Target, odorant binding protein 11 from Sirex (possibly one domain of it): MKSFFLICFLCISGTLAARPKAETKEECYKSSGLTADDVKAVKSSSLTPEQQKVLGAYFVCFLKDRGILSDNGHFDIEASKKDIEPEHLEIAQPVLEVCGKDEGSNALETTMKLLMCTKEKSGNVLFETLDLF
Starting binder, a nanobody, numbered sequentially along its chain: EVQLVESGGGLVQAGGSLRLFCAASGFISSDSFQAWLRQAPGKRREWVALINVQGSEIYADSVKDRFTISRDNAKNTVSLQMNSLKPEDTAIYFCARFSSSRARLWGQGTQVTVSS

Here is the predicted structure of the unmutated complex.
């Protein structure tokens, strides 16, 4: 009785859907090599090719770990919306619905297209509003 | 303190046009984007159109090619030209501004009613 109930409780709690963003961020900082200075450079709109490379790697890691991006470059717009706090959805949804449709041939290309489109449509607003770094 | 005020709402027959205006009562940061949203009776509020500081525009599929968002920086206003109106466009229309400082400004809303 107790063991069965504990197993169902863990399934019901939704820990299988997404882990805390802080854990994803920590893992993806380590795997990509993205630094605090690189994050500051995102806001200045002037990234070196190396900074673009590490930024792309960070977001591929982030989006895959959260179940939003597939290995072959499919971006799941509905999964992305579910990963956004409800109070931020109204600001993010227009951009995700437009920018999330233009996929590339692989995970990195889709990610870079998404980031460029998001920057073009929202400037820094979404990068500062959403808990991405 | 900045406030947003909508105007231009009213009653119009299907196929008609209206122009909504959103005026800001104070200084507004340049690093932001402005949006129109609407809420029909018994429905969730949905986005309609968005414009950023560079003039890039996004429209919901339901209003694309019928609505035009525009910005007048000199008058500190954003407008929504609504053409070919349908009864489904009946809603309270809100203007909003979202900034990189995470400040969110909302207007009080203006009613648009489209009669068949």
């Amino acid at each position: 009785m107790k063991s069965f109930f504990l197993i169902c409780f863990l399934c019901i709690s939704g820990t299988l859907a997404a882990r805390p963003k802080a854990e994803t961020k920590e893992e993806c900082y380590k795997s990509s090599g993205l630094t605090a200075d690189d994050v500051k450079a995102v806001k200045s709109s002037s990234l070196t090719p190396e900074q673009q490379k590490v930024l792309g790697a960070y977001f591929v890691c982030f989006l895959k770990d959260r179940g939003i991006l597939s290995d072959n470059g499919h971006f799941d717009i509905e999964a992305s919306k579910k990963d956004i706090e409800p109070e931020h959805l109204e600001i993010a949804q227009p951009v995700l619905e437009v920018c999330g449709k233009d996929e590339g041939s692989n995970a990195l290309e889709t990610t870079m297209k998404l980031l460029m489109c998001t920057k073009e449509k929202s400037g820094n607003v979404l990068f500062e509003t959403l808990d991405l770094f | 303190e900045v406030q947003l005020v909508e105007s231009g709402g009213g009653l119009v027959q299907a196929g008609g046009s209206l122009r909504l205006f959103c005026a800001a009562s104070g200084f507004i940061s340049s690093d932001s984007f402005q949006a129109w949203l609407r809420q029909a009776p018994g429905k969730r509020r949905e986005w309609v159109a968005l414009i950023n500081v560079q003039g890039s525009e996004i429209y919901a599929d339901s209003v694309k090619d019928r609505f035009t968002i525009s910005r007048d920086n000199a008058k500190n206003t954003v407008s929504l030209q609504m053409n070919s109106l349908k009864p489904e466009d009946t809603a309270i229309y809100f203007c909003a501004r979202f900034s990189s400082s995470r400040a969110r400004l909302w207007g009080q809303g203006t009613q648009v009613t489209v009669s068949s």
The structures and binding effects described here were all computed, not measured, and only experiments could confirm them.

### Trial 1: p.Phe33Trp + p.Ile58Leu

The first trial joined two substitutions in the starting design, which was the first running best. Phe33, in CDR1, packed against the target's Ile91, Ser122 and Val125. Ile58, in CDR2, packed against the target's Val95, Val98 and Lys121.

Swapped into the running best, the p.Phe33Trp + p.Ile58Leu change was predicted to impair binding to the target by a large margin, so the starting design was kept. Trp33 held all of Phe33's contacts and added Val95, while Leu58 lost Val95. Elsewhere, the binder's Ser56 lost a hydrogen bond to Lys121, and Ser100 lost its packing on Val125 and Glu128. The larger Trp ring may have disturbed its surroundings, but the two substitutions cannot be separated.

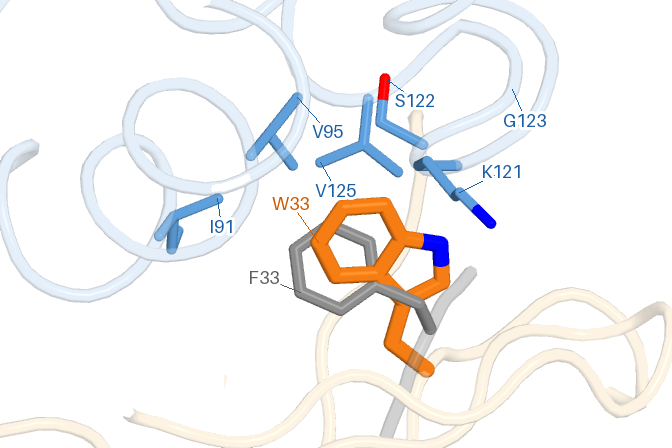
Close-up of p.Phe33Trp, with the old side chain in gray, the new one in orange, and the target's Ile91, Val95, Lys121, Ser122, Gly123 and Val125 in blue. Dashes in these pictures mark polar contacts in a single prediction; only those that persist from model to model count as bonds in the text.

### Trial 2: p.Phe98Tyr

Phe98 sits in CDR3, where its ring packed on the target's Ile91. Tyr keeps the ring and adds a hydroxyl group.

After p.Phe98Tyr, the binder was predicted to bind more loosely, and the running best stayed as it was. Tyr98 still packed on Ile91 and even gained a hydrogen bond to the target's Glu90, while the binder's Ser100 lost its packing on Val125. One plausible reading is that the new bond did not repay the cost of placing a polar group beside a greasy contact.

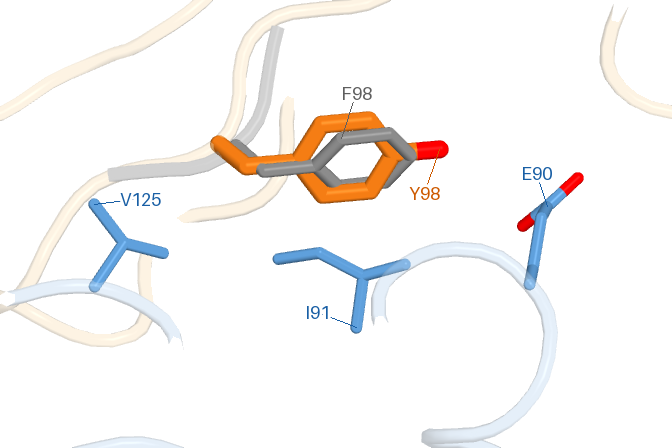
Close-up of p.Phe98Tyr, with the target's Glu90, Ile91 and Val125.

### Trial 3: p.Ser29Phe

Ser29 lies in CDR1 but made no steady contact with the target. The substitution replaced a small polar side chain with a large aromatic one.

The predicted outcome of p.Ser29Phe for engagement of the target was no real change, and the substitution was not carried forward. Phe29 made no steady contact either. The likely explanation is simple: at this position, even a large hydrophobic side chain found nothing on the target to pack against.

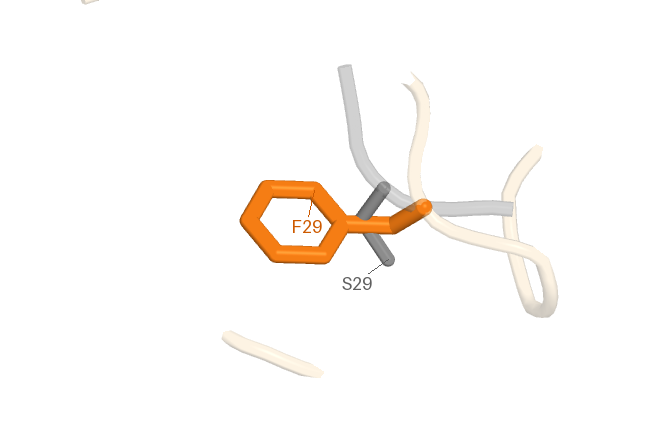
Close-up of p.Ser29Phe, where no target residue lies close enough to be drawn.

### Trial 4: p.Ile58Phe + p.Arg104Asn

Ile58 again packed on the target's Val95, Val98 and Lys121. Arg104, in CDR3, reached the target with its side chain, hydrogen-bonding to the backbone of Glu87 and to His88.

The binder was changed by p.Ile58Phe + p.Arg104Asn, and what followed for predicted binding was a large impairment. The running best was unchanged. Phe58 kept Val98 and Lys121 but lost Val95, and Asn104 only grazed Ile91. The binder's Arg45 gained packing on Glu90, while Ser56 lost its hydrogen bond to Lys121. Asn is much shorter than Arg and uncharged, so the lost hydrogen bonds probably mattered, though Phe58 may share the blame.

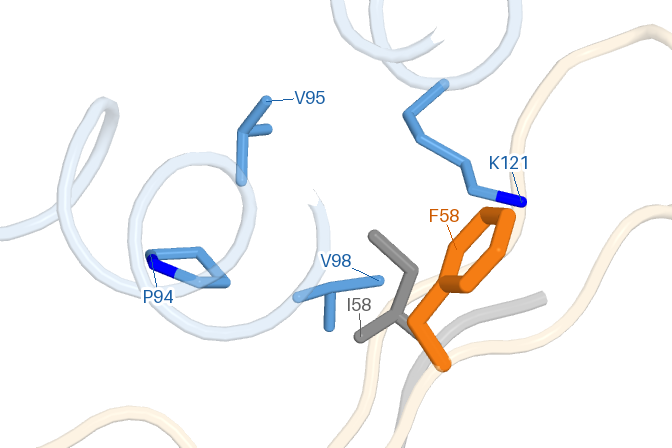
Close-up of p.Ile58Phe, with the target's Pro94, Val95, Val98 and Lys121.

### Trial 5: p.Ser100Gln

Ser100, in CDR3, packed on the target's Asn124, Val125 and Glu128. Gln is also polar and uncharged, but considerably longer.

Once the p.Ser100Gln variant was assessed, the verdict was detrimental to predicted binding, and the running best stood. Gln100 touched the same three target residues, so the contacts do not explain the loss. The extra length may have been harder to accommodate than the compact Ser.

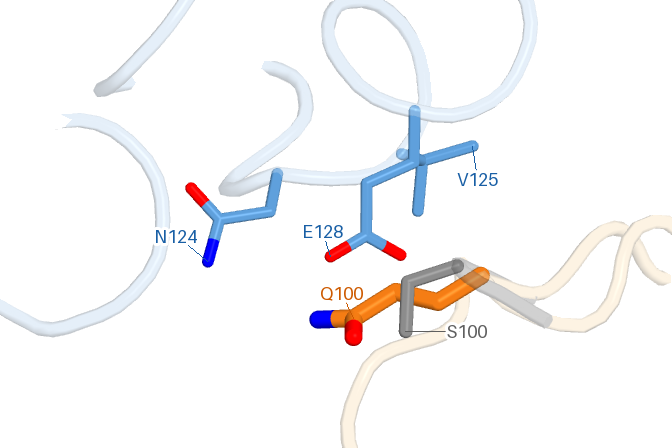
Close-up of p.Ser100Gln, with the target's Asn124, Val125 and Glu128.

### Trial 6: p.Phe98Thr + p.Ser99Thr

This trial changed two neighbors in CDR3. Phe98 packed on the target's Ile91, and Ser99 made only marginal contact with Val125.

For p.Phe98Thr + p.Ser99Thr, predicted affinity was down, and far down, so neither substitution was kept. Neither new side chain could be placed reliably, which leaves no contacts to interpret. Thr98 is smaller than Phe and lacks its aromatic ring, so weaker packing near Ile91 is a reasonable suspicion, but the part played by Thr99 is unknown.

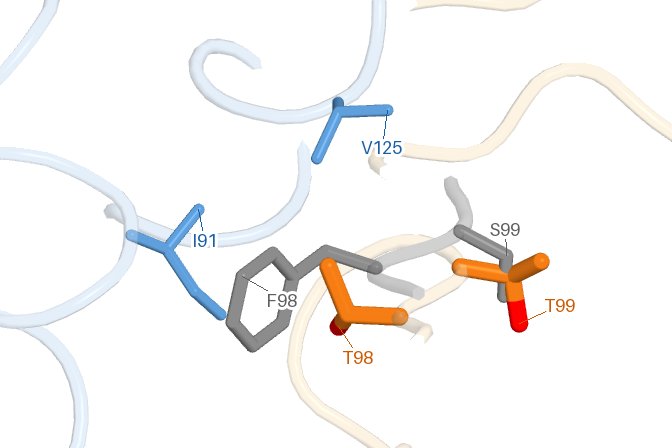
Close-up of p.Phe98Thr + p.Ser99Thr, with the target's Ile91 and Val125.

### Trial 7: p.Ser101Gly + p.Arg104Leu

Ser101, in CDR3, had no steady contact with the target. Arg104 still made its side-chain hydrogen bonds to the backbone of Glu87 and to His88.

Swapped into the running best, the p.Ser101Gly + p.Arg104Leu change was predicted to impair binding to the target severely, and the running best was retained. Gly101 brushed Glu128, while Leu104 made no steady contact. The binder's Asp61 also lost its salt bridge with Lys101, and Ser100 its packing on Val125. Leu cannot form side-chain hydrogen bonds, which probably contributed, although the effect of Gly101 was not isolated.

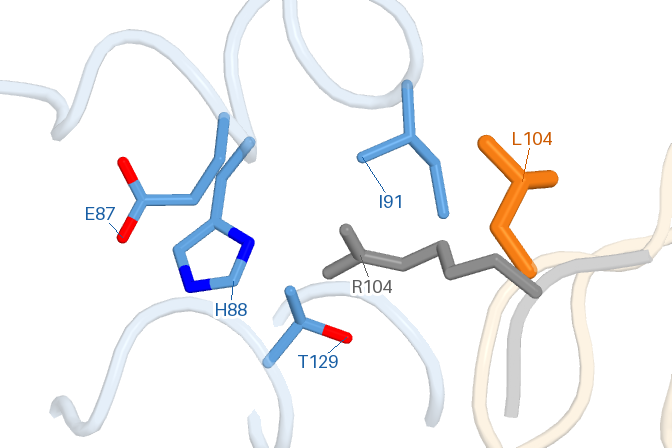
Close-up of p.Arg104Leu, with the target's Glu87, His88, Ile91 and Thr129.

### Trial 8: p.Asp31Gln + p.Phe33Trp

Both substitutions fell in CDR1. Asp31 made slight contact with the target's Val125, and Phe33 packed on Ile91, Ser122 and Val125.

After p.Asp31Gln + p.Phe33Trp, the binder was predicted to bind much more loosely, and the running best remained in place. Neither new side chain had a dependable modelled position. This was the second pair containing Trp33 to fall far behind, which is consistent with too much bulk at position 33, but neither pair tested Trp33 alone.

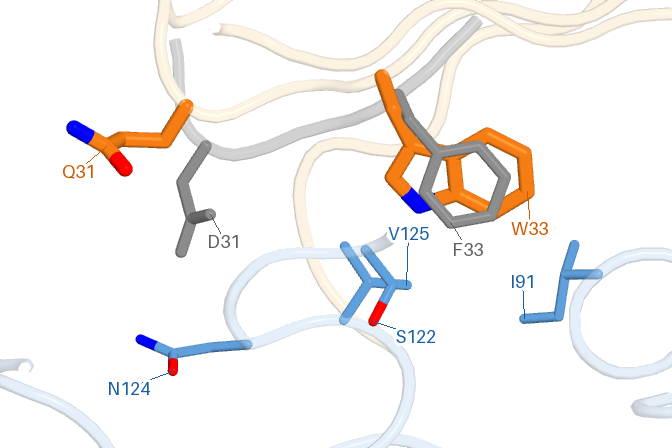
Close-up of p.Asp31Gln + p.Phe33Trp, with the target's Ile91, Ser122, Asn124 and Val125.

### Trial 9: p.Ile58Trp + p.Ser100Tyr

Here a large aromatic residue entered each of two loops. Ile58 packed on the target's Val95, Val98 and Lys121; Ser100 packed on Asn124, Val125 and Glu128.

The predicted outcome of p.Ile58Trp + p.Ser100Tyr for engagement of the target was a heavy loss, and the running best did not change. Neither Trp58 nor Tyr100 settled into a trustworthy position. Both side chains are far larger than those they replaced, so crowding is a likely cause, at one site or both.

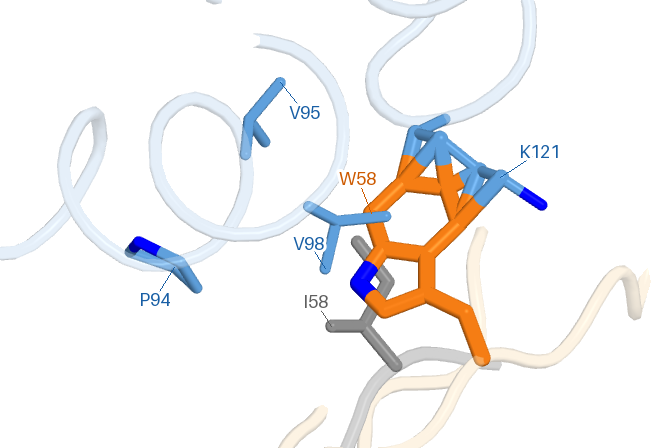
Close-up of p.Ile58Trp, with the target's Pro94, Val95, Val98 and Lys121.

### Trial 10: p.Val53Ser + p.Ser100Thr

Val53, in CDR2, made no steady contact with the target. Ser100 packed on Asn124, Val125 and Glu128.

The binder was changed by p.Val53Ser + p.Ser100Thr, and what followed for predicted binding was enhancement. Both substitutions were carried forward in a new running best. Ser53 still made no steady contact, and Thr100 packed on the same three target residues. Thr adds just one methyl group to Ser, which may have improved packing near Val125, but the pair was never split, so the gain cannot be assigned to either residue.

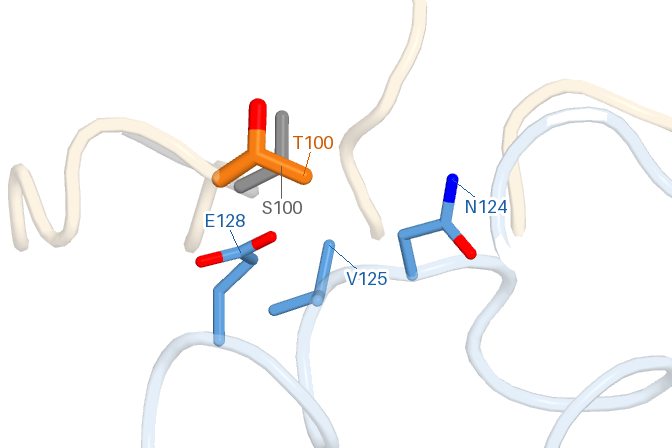
Close-up of p.Ser100Thr, with the target's Asn124, Val125 and Glu128.

### Trial 11: p.Phe98Tyr

This substitution was tried again, now alongside Ser53 and Thr100. Phe98 still packed on the target's Ile91.

Once the p.Phe98Tyr variant was assessed, the verdict was again detrimental to predicted binding, and the running best held. Tyr98 kept its packing on Ile91, this time without a hydrogen bond to Glu90. As before, the added polar hydroxyl is the likeliest cause, since the ring itself was preserved.

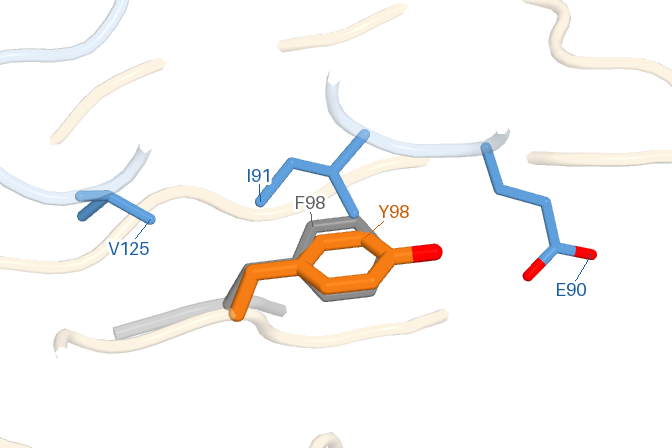
Close-up of p.Phe98Tyr in the newer background, with the target's Glu90, Ile91 and Val125.

### Trial 12: p.Phe98Met

The same CDR3 position next received Met, which is hydrophobic like Phe but flexible and not aromatic. The residue it replaced packed on the target's Ile91.

For p.Phe98Met, predicted affinity was down by a wide margin, and Phe98 stayed in the running best. Met98 still packed on Ile91, and the binder's Ile58 gained packing on Val95, so the contact list gives no sign of the loss. Perhaps the rigid, flat aromatic ring filled this site better than a flexible chain.

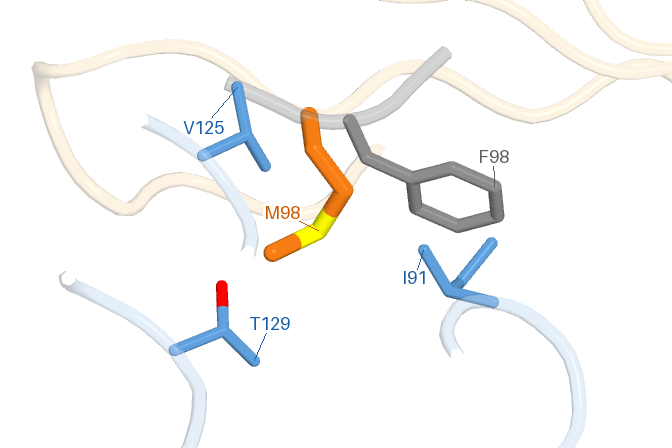
Close-up of p.Phe98Met, with the target's Ile91, Val125 and Thr129.

### Trial 13: p.Ser32Phe

Ser32, in CDR1, made only a glancing contact with the target's Val125. The substitution offered a large hydrophobic ring in its place.

Swapped into the running best, the p.Ser32Phe change was not predicted to alter binding to the target appreciably, and it was not adopted. Phe32 touched Val125 as lightly as Ser32 had, and the binder's Arg102 gained packing on Thr129. The ring probably stayed too far out to bury much surface against the target.

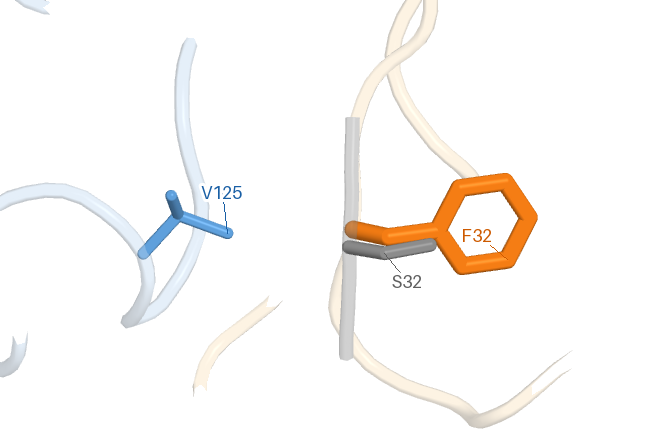
Close-up of p.Ser32Phe, with the target's Val125.

### Trial 14: p.Asn52Arg + p.Arg104Pro

Asn52, in CDR2, used its side chain to hydrogen-bond to the backbone of the target's Glu120 and Lys121, and it packed on Lys121. Arg104 hydrogen-bonded to the backbone of Glu87 and to His88, and now also packed on His88 and Ile91.

After p.Asn52Arg + p.Arg104Pro, the binder was predicted to bind far more loosely, and the running best was left alone. Arg52 kept the bond to Glu120's backbone but lost the one to Lys121's, and it packed on Lys121 and Ser122. Pro104 made no steady contact, while Ile58 gained packing on Val95. The loss of Arg104's hydrogen bonds is a likely contributor, but the share due to Arg52 is unknown.

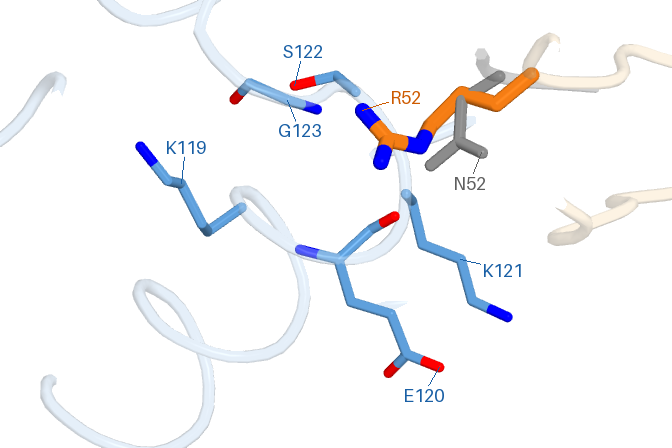
Close-up of p.Asn52Arg, with the target's Lys119, Glu120, Lys121, Ser122 and Gly123.

### Trial 15: p.Phe33Val

Phe33 packed on the target's Ile91, Ser122 and Val125. Val is also hydrophobic, but much smaller and not aromatic.

The predicted outcome of p.Phe33Val for engagement of the target was an improvement, and the variant became the running best. Val33 packed on the same three residues. Around it, the binder's Ser56 exchanged its hydrogen bond to Lys121 for one to Glu120's backbone, Phe98 gained packing on Glu90, and Arg102 gained packing on Thr129, while Arg104 lost its hydrogen bond to His88. A smaller side chain may have let the neighboring loops settle more closely.

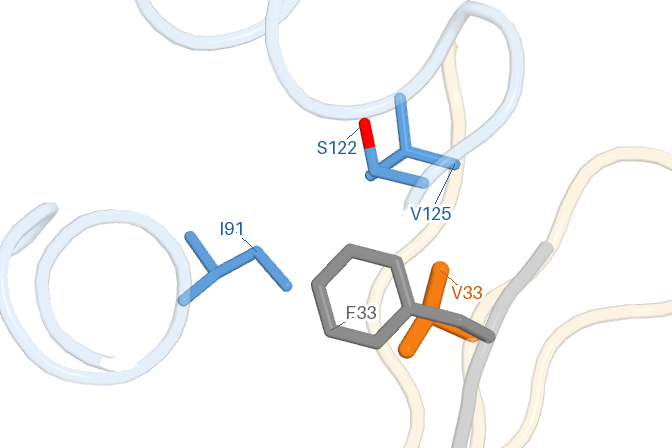
Close-up of p.Phe33Val, with the target's Ile91, Ser122 and Val125.

### The final design

The last running best was the best design overall, and it was predicted to bind far better than the start. It carried p.Phe33Val + p.Val53Ser + p.Ser100Thr.

Final binder: EVQLVESGGGLVQAGGSLRLFCAASGFISSDSVQAWLRQAPGKRREWVALINSQGSEIYADSVKDRFTISRDNAKNTVSLQMNSLKPEDTAIYFCARFSTSRARLWGQGTQVTVSS

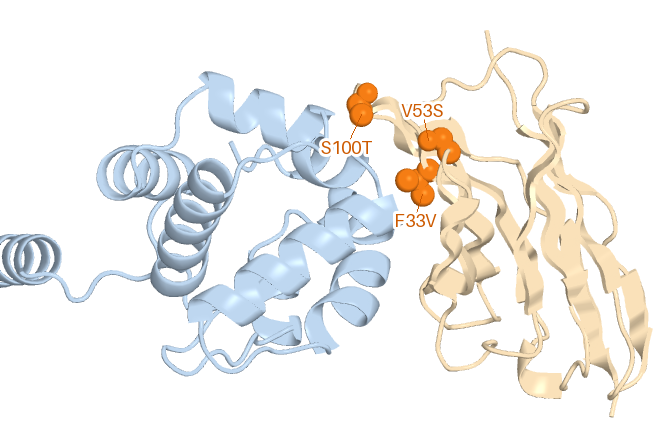
The whole final complex, with the target in pale blue, the binder in pale orange, and the side chains that differ from the start shown as orange spheres.

### What this target wants from a binder

The predictions favor a compact hydrophobic residue at position 33, against Ile91, Ser122 and Val125. Val did better than Phe, and both pairs containing Trp fell far behind. Position 98 calls for Phe beside Ile91: Tyr lost twice, Met lost heavily, and Thr failed as part of a pair. Position 100 seems to suit a small side chain near Asn124, Val125 and Glu128. Gln was worse, and Thr came with a gain that it shares with Ser53.

Arg104 is best kept for its hydrogen bond to Glu87's backbone. Asn, Leu and Pro all lost that contact in variants that did much worse, though always with a second substitution. Ile58 is also a sensible residue to keep among Val95, Val98 and Lys121, since Leu, Phe and Trp each appeared in poor pairs, none tested alone. The same caution applies to Asn52, which bonds to the backbone of Glu120 and Lys121.

Charge pairing completes the modelled interface: Arg45 with the target's Glu90, Asp61 with Lys101, and Arg102 with Asp131. These binder residues were never substituted, so their importance is inferred from contacts alone. What the predictions advise against is bulk at position 33, polarity at position 98, and effort spent on positions 29 and 32, where a large ring changed little.